Antibody Fv designs against a transcriptional regulator

The starting design is an antibody Fv that lies across a mostly helical surface of its target, a transcriptional regulator. All structures and outcomes here come from computer prediction, and none has been confirmed by experiment.

Target: MEKSIARNISEARRIETWLHSQITEMGTTNVAKVAGVNKSTVSRWREKLVPNMSLLLAILLANREAGKGDMEA

Starting design: VH: QVQLVQSGAEVKKPGASVKVSCKASGYTFTDSYMVWVRQAPGQGLEWMGDLFPLLDMKFYSENFKGRVTMTRDTSTSTVYMELSSLRSEDTAVYYCARFRYSIGLILHWGQGTLVTVSS VL: DIQMTQSPSSLSASVGDRVTITCQASQDIDNHLSWYQQKPGKAPKLLIYYADSLADGVPSRFSGSGSGQDYTLTISSLQPEDFATYYCLQLFDPYLTFGQGTKLEIK

Co-folded model of the target and the binder:
Amino acid sequence: MEKSIARNISEARRIETWLHSQITEMGTTNVAKVAGVNKSTVSRWREKLVPNMSLLLAILLANREAGKGDMEA
Amino acid sequence: QVQLVQSGAEVKKPGASVKVSCKASGYTFTDSYMVWVRQAPGQGLEWMGDLFPLLDMKFYSENFKGRVTMTRDTSTSTVYMELSSLRSEDTAVYYCARFRYSIGLILHWGQGTLVTVSS
Amino acid sequence: DIQMTQSPSSLSASVGDRVTITCQASQDIDNHLSWYQQKPGKAPKLLIYYADSLADGVPSRFSGSGSGQDYTLTISSLQPEDFATYYCLQLFDPYLTFGQGTKLEIK
Repeated sequence: MEKSIARNISEARRIETWLHSQITEMGTTNVAKVAGVNKSTVSRWREKLVPNMSLLLAILLANREAGKGDMEA
Repeated sequence: QVQLVQSGAEVKKPGASVKVSCKASGYTFTDSYMVWVRQAPGQGLEWMGDLFPLLDMKFYSENFKGRVTMTRDTSTSTVYMELSSLRSEDTAVYYCARFRYSIGLILHWGQGTLVTVSS
Repeated sequence: DIQMTQSPSSLSASVGDRVTITCQASQDIDNHLSWYQQKPGKAPKLLIYYADSLADGVPSRFSGSGSGQDYTLTISSLQPEDFATYYCLQLFDPYLTFGQGTKLEIK
């Protein structure tokens, strides 16, 4: 049922995990300061923007990687 | 033609570090993950971690507890794996491999680098 | 981490035999599973991806099946070049896990 679409979802999970780790490493307060927004805005990004952006990025990276012959042994 | 050429065999003492290089050619270096997998003598394959060169995005196996560090040099299309605080159990062949995450596949493997840790 | 358990650890078989190797995940991995073949002194070679998709250049005697936690690699008629060690790999979560391997030996 969930075949080739599942590949993009798996990479999206990985990208999302990484983005959360980068935000945590920098710190929510510092991200907010650099972005010129409230900390609550950064929290909303982690809830909505980061998952959606991770999926979009996974799709775009898959398209970029789609080279003929990449499945050659 | 895709090639992954690794640095030569190493002999190390316990407590030392080793840094293995993997030079890529034949594809766009920044478009594929580079995975590191090791295999101890007579044992199975063990994923150590991977790096996506475009973003410098890295994931490491918990089994190494911060002893592994992966870096890349995009100007030379090279990935490095450094393993610190070496123990005799780290004796293994270390492989780099090109990984196409979007299709879930390890497509191309380096020739392997034997690292021997002995007192 | 997701654990991957292969069965059997080793088996002996004759040319022409039908061989079945299994992999069980500690949780549902939604078909994010690949099968690899490795011969002594060589790097592994991809056989099957997404549980049941045959990689380019791999003979049709190799097939994959399964879903959820339970996956199977089948060789329908064993050939001399198929004597090797076989590994499954899960890539459902960000931390990849190989099965411990299945050594297939000539009888």

Numbering is sequential along each chain. Binder residues are marked heavy-chain or light-chain, and unmarked residues belong to the target.

R14 sits at the center of the site, forming a salt bridge with heavy-chain D50 and touching heavy-chain Y33, F59 and Y101 and light-chain P94. CDR-H2 covers a hydrophobic patch of I15, W18 and L61. Heavy-chain D31 and R100 pair with R64 and E65, while the light-chain loops follow the helix from A6 to T17. Each trial is compared with the parent, the best design up to that point.

Trial 1. Heavy-chain M57Q and Y101L are combined with light-chain P94A. In the parent, the methionine covers I15 and W18, the tyrosine lies along S10, E11 and R14, and the proline meets R14 and T17. Predicted affinity falls sharply. The variant has no reliable pose, so its contacts cannot be read. Disturbing three central contacts at once may be too much, but no single mutation can be blamed.

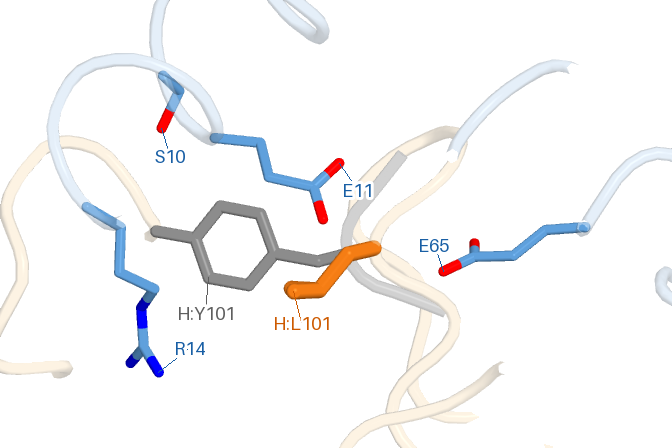
Heavy-chain Y101L, laid onto the parent's pose near S10, E11, R14 and E65, with the old side chain gray, the new one orange and target residues blue. These views use one predicted model apiece and draw its polar contacts as dashes; a bond that most other predictions lack is treated as absent in the text.

Trial 2. Heavy-chain L55I alters a CDR-H2 leucine that rests against W18. Predicted binding is essentially unchanged. Isoleucine keeps the contact, suggesting that either branched hydrophobic side chain suits the tryptophan ring.

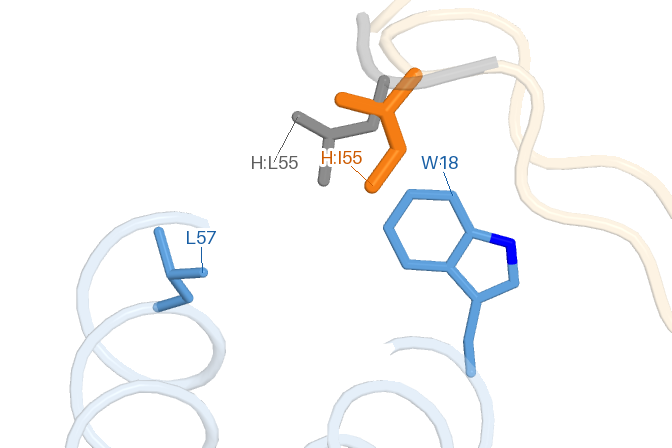
Heavy-chain L55I beside target W18 and L57.

Trial 3. Heavy-chain D50Y replaces the salt-bridge partner of R14, while light-chain Y49E and L96F change residues that graze R7 and R14, respectively. The variant ranks about level with the parent. The new tyrosine lies against R14, the phenylalanine still only grazes it, and the framework glutamate pairs with K3 and R7. Heavy-chain R100 loses its salt bridge to E65, so gains and losses may cancel.

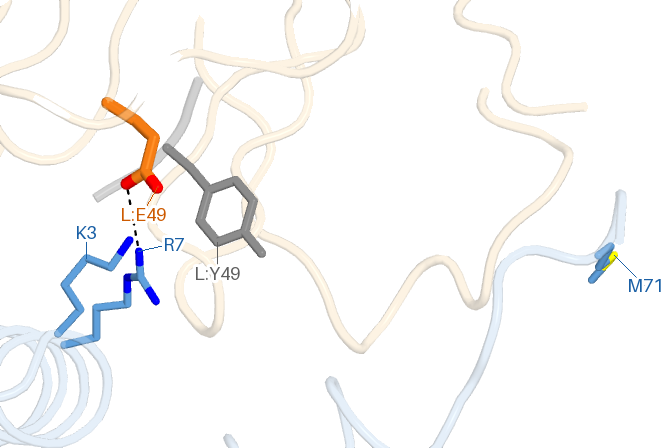
Light-chain Y49E with K3, R7 and M71.

Trial 4. Heavy-chain D31S and R100I replace the residues paired with R64 and E65, and light-chain P94G removes the ring touching R14 and T17. Predicted affinity holds steady. The pose shifts: serine touches R64 and hydrogen-bonds to D70, isoleucine hardly reaches E65, and glycine keeps the backbone hydrogen bond to R14. The two salt bridges seem dispensable in this arrangement.

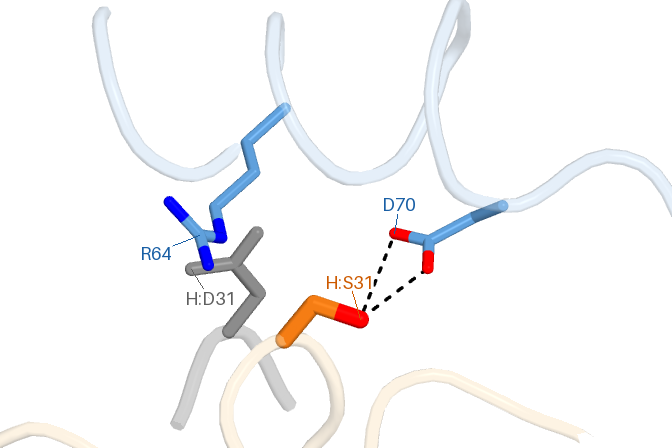
Heavy-chain D31S near R64 and D70.

Trial 5. Light-chain D30H changes a CDR-L1 residue with no lasting target contact. The calculation shows no real preference. Histidine makes no lasting contact either, which probably explains why losing the charge matters so little.

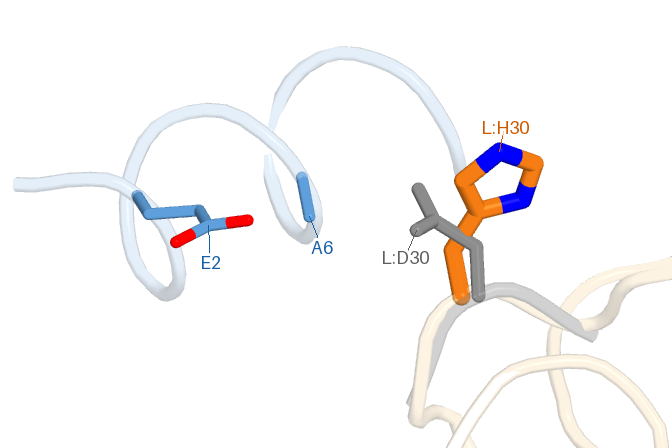
Light-chain D30H with E2 and A6.

Trial 6. Heavy-chain F59T replaces a CDR-H2 ring that spans R14, T17 and W18. The mutation is disfavored by the calculation, and the variant's pose is uncertain. A small, polar threonine probably cannot cover the surface that phenylalanine does.

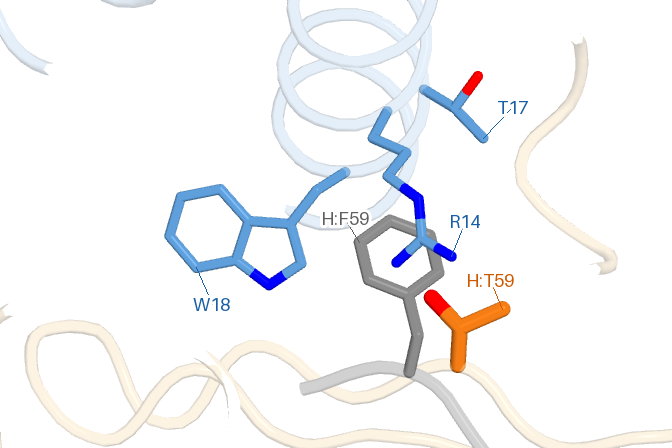
Heavy-chain F59T with R14, T17 and W18.

Trial 7. Heavy-chain L107K changes a CDR-H3 leucine that only brushes D70 in the target's C-terminal tail. Predicted affinity rises sharply, and this variant becomes the parent. Lysine lies along E72 and A73, forming a salt bridge with the former and a hydrogen bond to the backbone of the latter. Heavy-chain Y101 also gains hydrogen bonds to R7 and S10. A long, positive side chain likely suits this acidic tail, where leucine offers no polar partner.

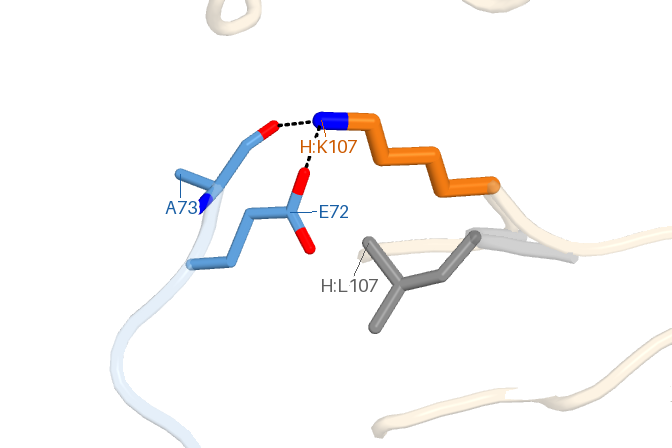
Heavy-chain L107K near E72 and A73, with the old binder laid onto the new pose.

Trial 8. Heavy-chain K107L reverses the lysine that holds E72 and A73. It comes with light-chain H32N, at a histidine touching A6 and R7, and light-chain L91T, at a leucine whose backbone bonds to R7. Predicted binding is reduced. Both new light-chain residues hydrogen-bond to R7, but the A6 contact is gone and the restored leucine merely skims M71. Losing the hold on the tail is the likeliest cause, given trial 7.

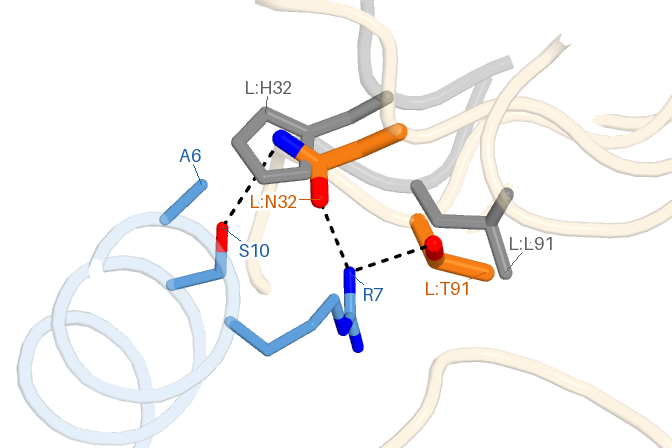
Light-chain H32N and L91T with A6, R7 and S10.

Trial 9. Heavy-chain D31S, L54A and F59I are made together. The aspartate pairs with R64 and K68 in this parent, the leucine grazes L61 and R64, and the phenylalanine covers R14, T17 and W18. The variant ranks far lower. Serine forms neither salt bridge and alanine has no lasting contact, while isoleucine still reaches all three of the ring's partners. The lost charge pairs may contribute, although the same serine was tolerated in the different setting of trial 4.

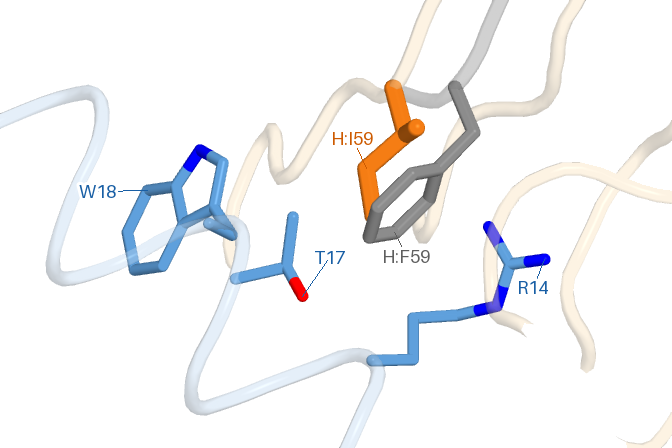
Heavy-chain F59I with R14, T17 and W18.

Trial 10. Heavy-chain D31S, at the partner of R64 and K68, is joined by heavy-chain F99L and Y101T in CDR-H3. The phenylalanine lightly touches R7 and R14, and the tyrosine spans R7, S10, E11 and R14. The set is predicted to diminish binding greatly. Threonine reaches only E11, leucine grazes R14, and serine touches E65 with no salt bridges. Heavy-chain K107 also loses its pairing with E72. Shrinking the central side chain plausibly loosens the interface, though its effect is not isolated.

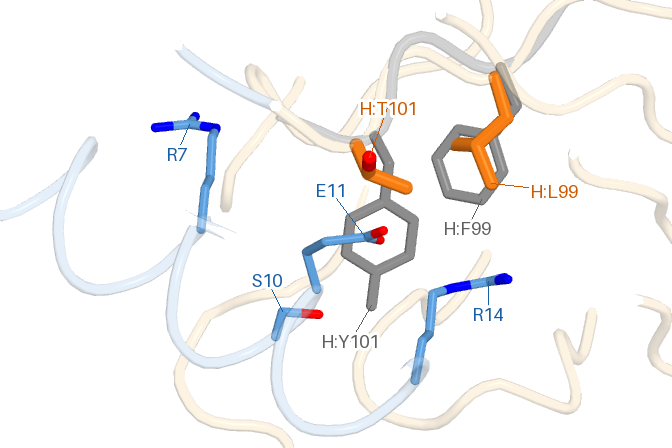
Heavy-chain Y101T and F99L with R7, S10, E11 and R14.

Trial 11. Light-chain H32Y, Y50F and Y95M alter, in turn, a histidine on A6 and R7, a tyrosine on K3 and A6, and a tyrosine with no lasting contact. The calculation strongly disfavors the combination. The new tyrosine touches A6, R7 and S10, phenylalanine keeps K3 and A6, and methionine stays clear. However, heavy-chain Y101 loses R7 and heavy-chain F59 loses T17. The larger ring at light-chain position 32 may displace the helix, but the contacts do not fully explain so large a drop.

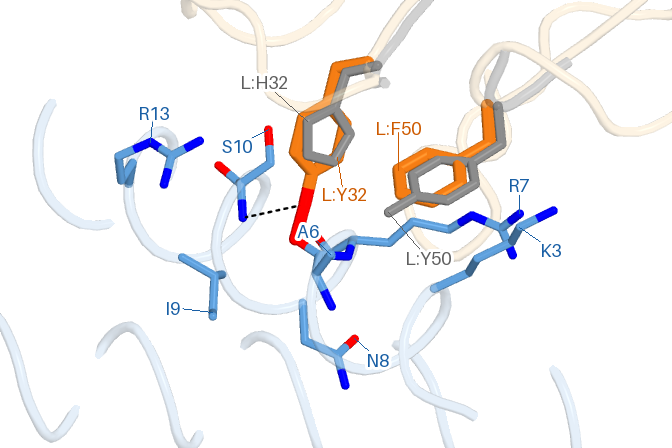
Light-chain H32Y and Y50F with K3, A6, R7, N8, I9, S10 and R13.

Trial 12. Heavy-chain L55I and Y101H come with light-chain P94N. The leucine now only skims target W18 and L57, the tyrosine spans R7, S10, E11 and R14, and the proline touches R14 and T17. Predicted binding is improved, and all three mutations pass into the new parent. Isoleucine rests on W18, while histidine touches E11 and L61 and bonds through its backbone to R7 and E65. Asparagine keeps the proline's contacts and adds hydrogen bonds to T17 and the R14 backbone, which proline's side chain cannot make. The isoleucine was neutral alone in trial 2, so the other two are likelier sources of the gain.

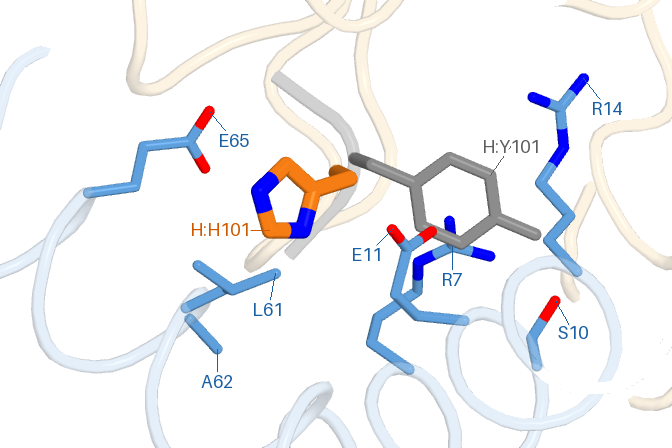
Heavy-chain Y101H among R7, S10, E11, R14, L61, A62 and E65.

Trial 13. Heavy-chain F99Y and L105I are combined with light-chain L96F. In that order, the old residues graze R7 and E65, rest on A73, and brush R14. The variant ranks higher and becomes the parent. Tyrosine hydrogen-bonds to R7 and phenylalanine settles against R14, while isoleucine only skims E72. Closer engagement of the two arginines may explain the gain, though the same phenylalanine was part of a neutral set in trial 3.

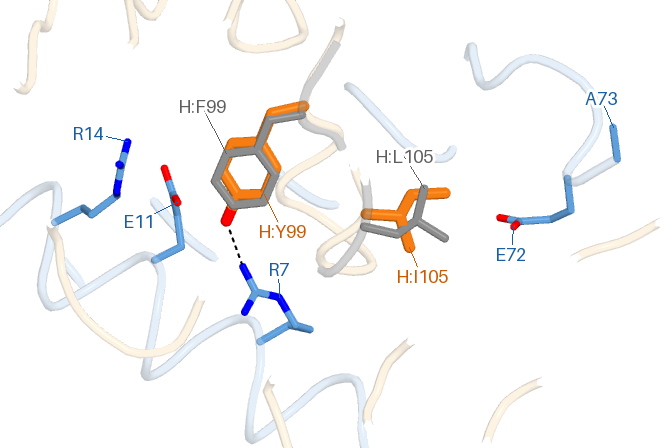
Heavy-chain F99Y and L105I with R7, E11, R14, E72 and A73.

Trial 14. Heavy-chain M57F changes the methionine on I15 and W18. Heavy-chain I103L and light-chain A55E accompany it, at residues that lightly touch R7 and E72, and A73, respectively. Predicted affinity falls steeply. Phenylalanine keeps both partners, leucine grazes R7 and E65, and glutamate finds no stable contact. Heavy-chain Y33, F59 and R100 lose R14, T17 and D70, respectively. The rigid ring may fit less well than methionine, or the glutamate may repel the acidic tail; the trial cannot separate these.

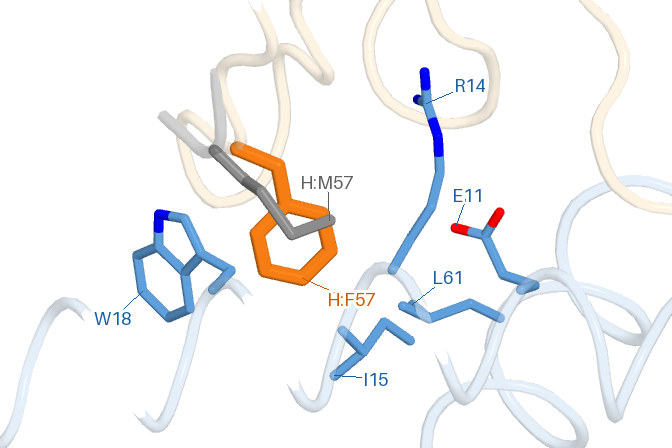
Heavy-chain M57F with E11, R14, I15, W18 and L61.

Trial 15. Heavy-chain G26Y places a ring at a CDR-H1 position with no lasting target contact. Predicted binding stays about the same. Tyrosine also fails to engage the target, so the extra bulk appears to do little.

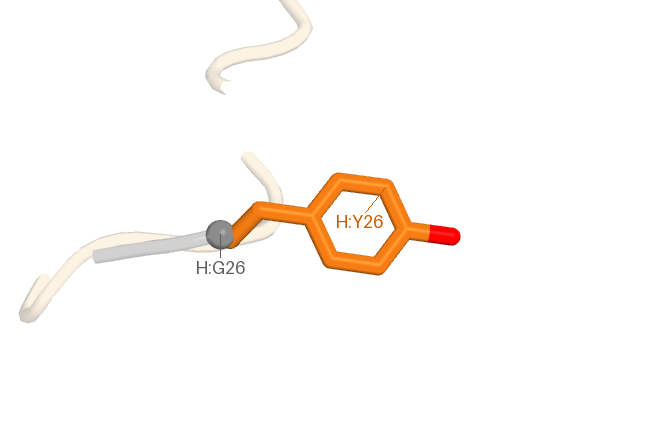
Heavy-chain G26Y, with no target residue close enough to be drawn.

Trial 16. Heavy-chain F52L replaces the CDR-H2 ring resting on L61. The variant ranks alongside the parent. Leucine scarcely reaches L61, but heavy-chain L54 gains R64 and heavy-chain F59 trades T17 for W18, so neighbors may compensate.

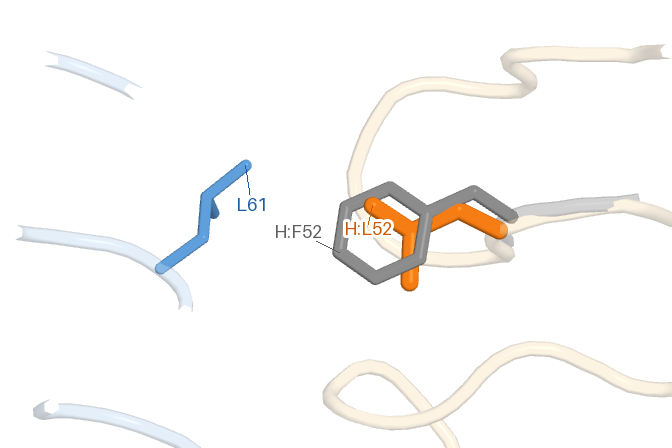
Heavy-chain F52L beside L61.

The best design is the one from trial 13, which ranks far higher than the start and has a confidently predicted interface. It carries heavy-chain L55I, F99Y, Y101H, L105I and L107K, with light-chain P94N and L96F.

Final design: VH: QVQLVQSGAEVKKPGASVKVSCKASGYTFTDSYMVWVRQAPGQGLEWMGDLFPLIDMKFYSENFKGRVTMTRDTSTSTVYMELSSLRSEDTAVYYCARYRHSIGIIKHWGQGTLVTVSS VL: DIQMTQSPSSLSASVGDRVTITCQASQDIDNHLSWYQQKPGKAPKLLIYYADSLADGVPSRFSGSGSGQDYTLTISSLQPEDFATYYCLQLFDNYFTFGQGTKLEIK

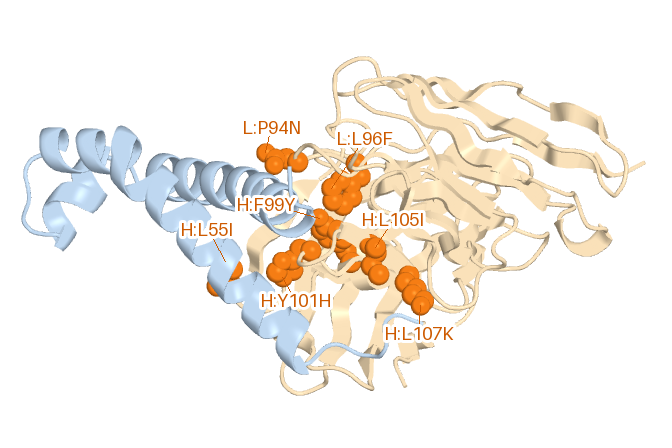
The final complex, with the target pale blue, the binder pale orange and side chains that differ from the start as orange spheres.

The predictions favor a binder that surrounds R14, covers I15 and W18, and reaches the acidic tail. The clearest single preference is lysine at heavy-chain position 107, although in the final model it holds A73 without the E72 salt bridge, and heavy-chain R98 and R100 pair with D70. Phenylalanine is also favored over threonine at heavy-chain position 59, against R14 and T17.

Evidence from combined mutations is less certain. It favors histidine or tyrosine at heavy-chain position 101, tyrosine at heavy-chain 99 to bond with R7, asparagine at light-chain 94 to bond with R14 and T17, and phenylalanine at light-chain 96 against R14. Heavy-chain D31 and M57 and light-chain H32 are best kept, since each was replaced in sets with large predicted losses. The hydrophobic swaps tried at heavy-chain 52 and 55 are tolerated, and changes at the non-contacting heavy-chain 26 and light-chain 30 offer no predicted gain. The calculations argue for avoiding a small polar residue at heavy-chain 59 and leucine at heavy-chain 107, and for caution with non-aromatic residues at heavy-chain 101.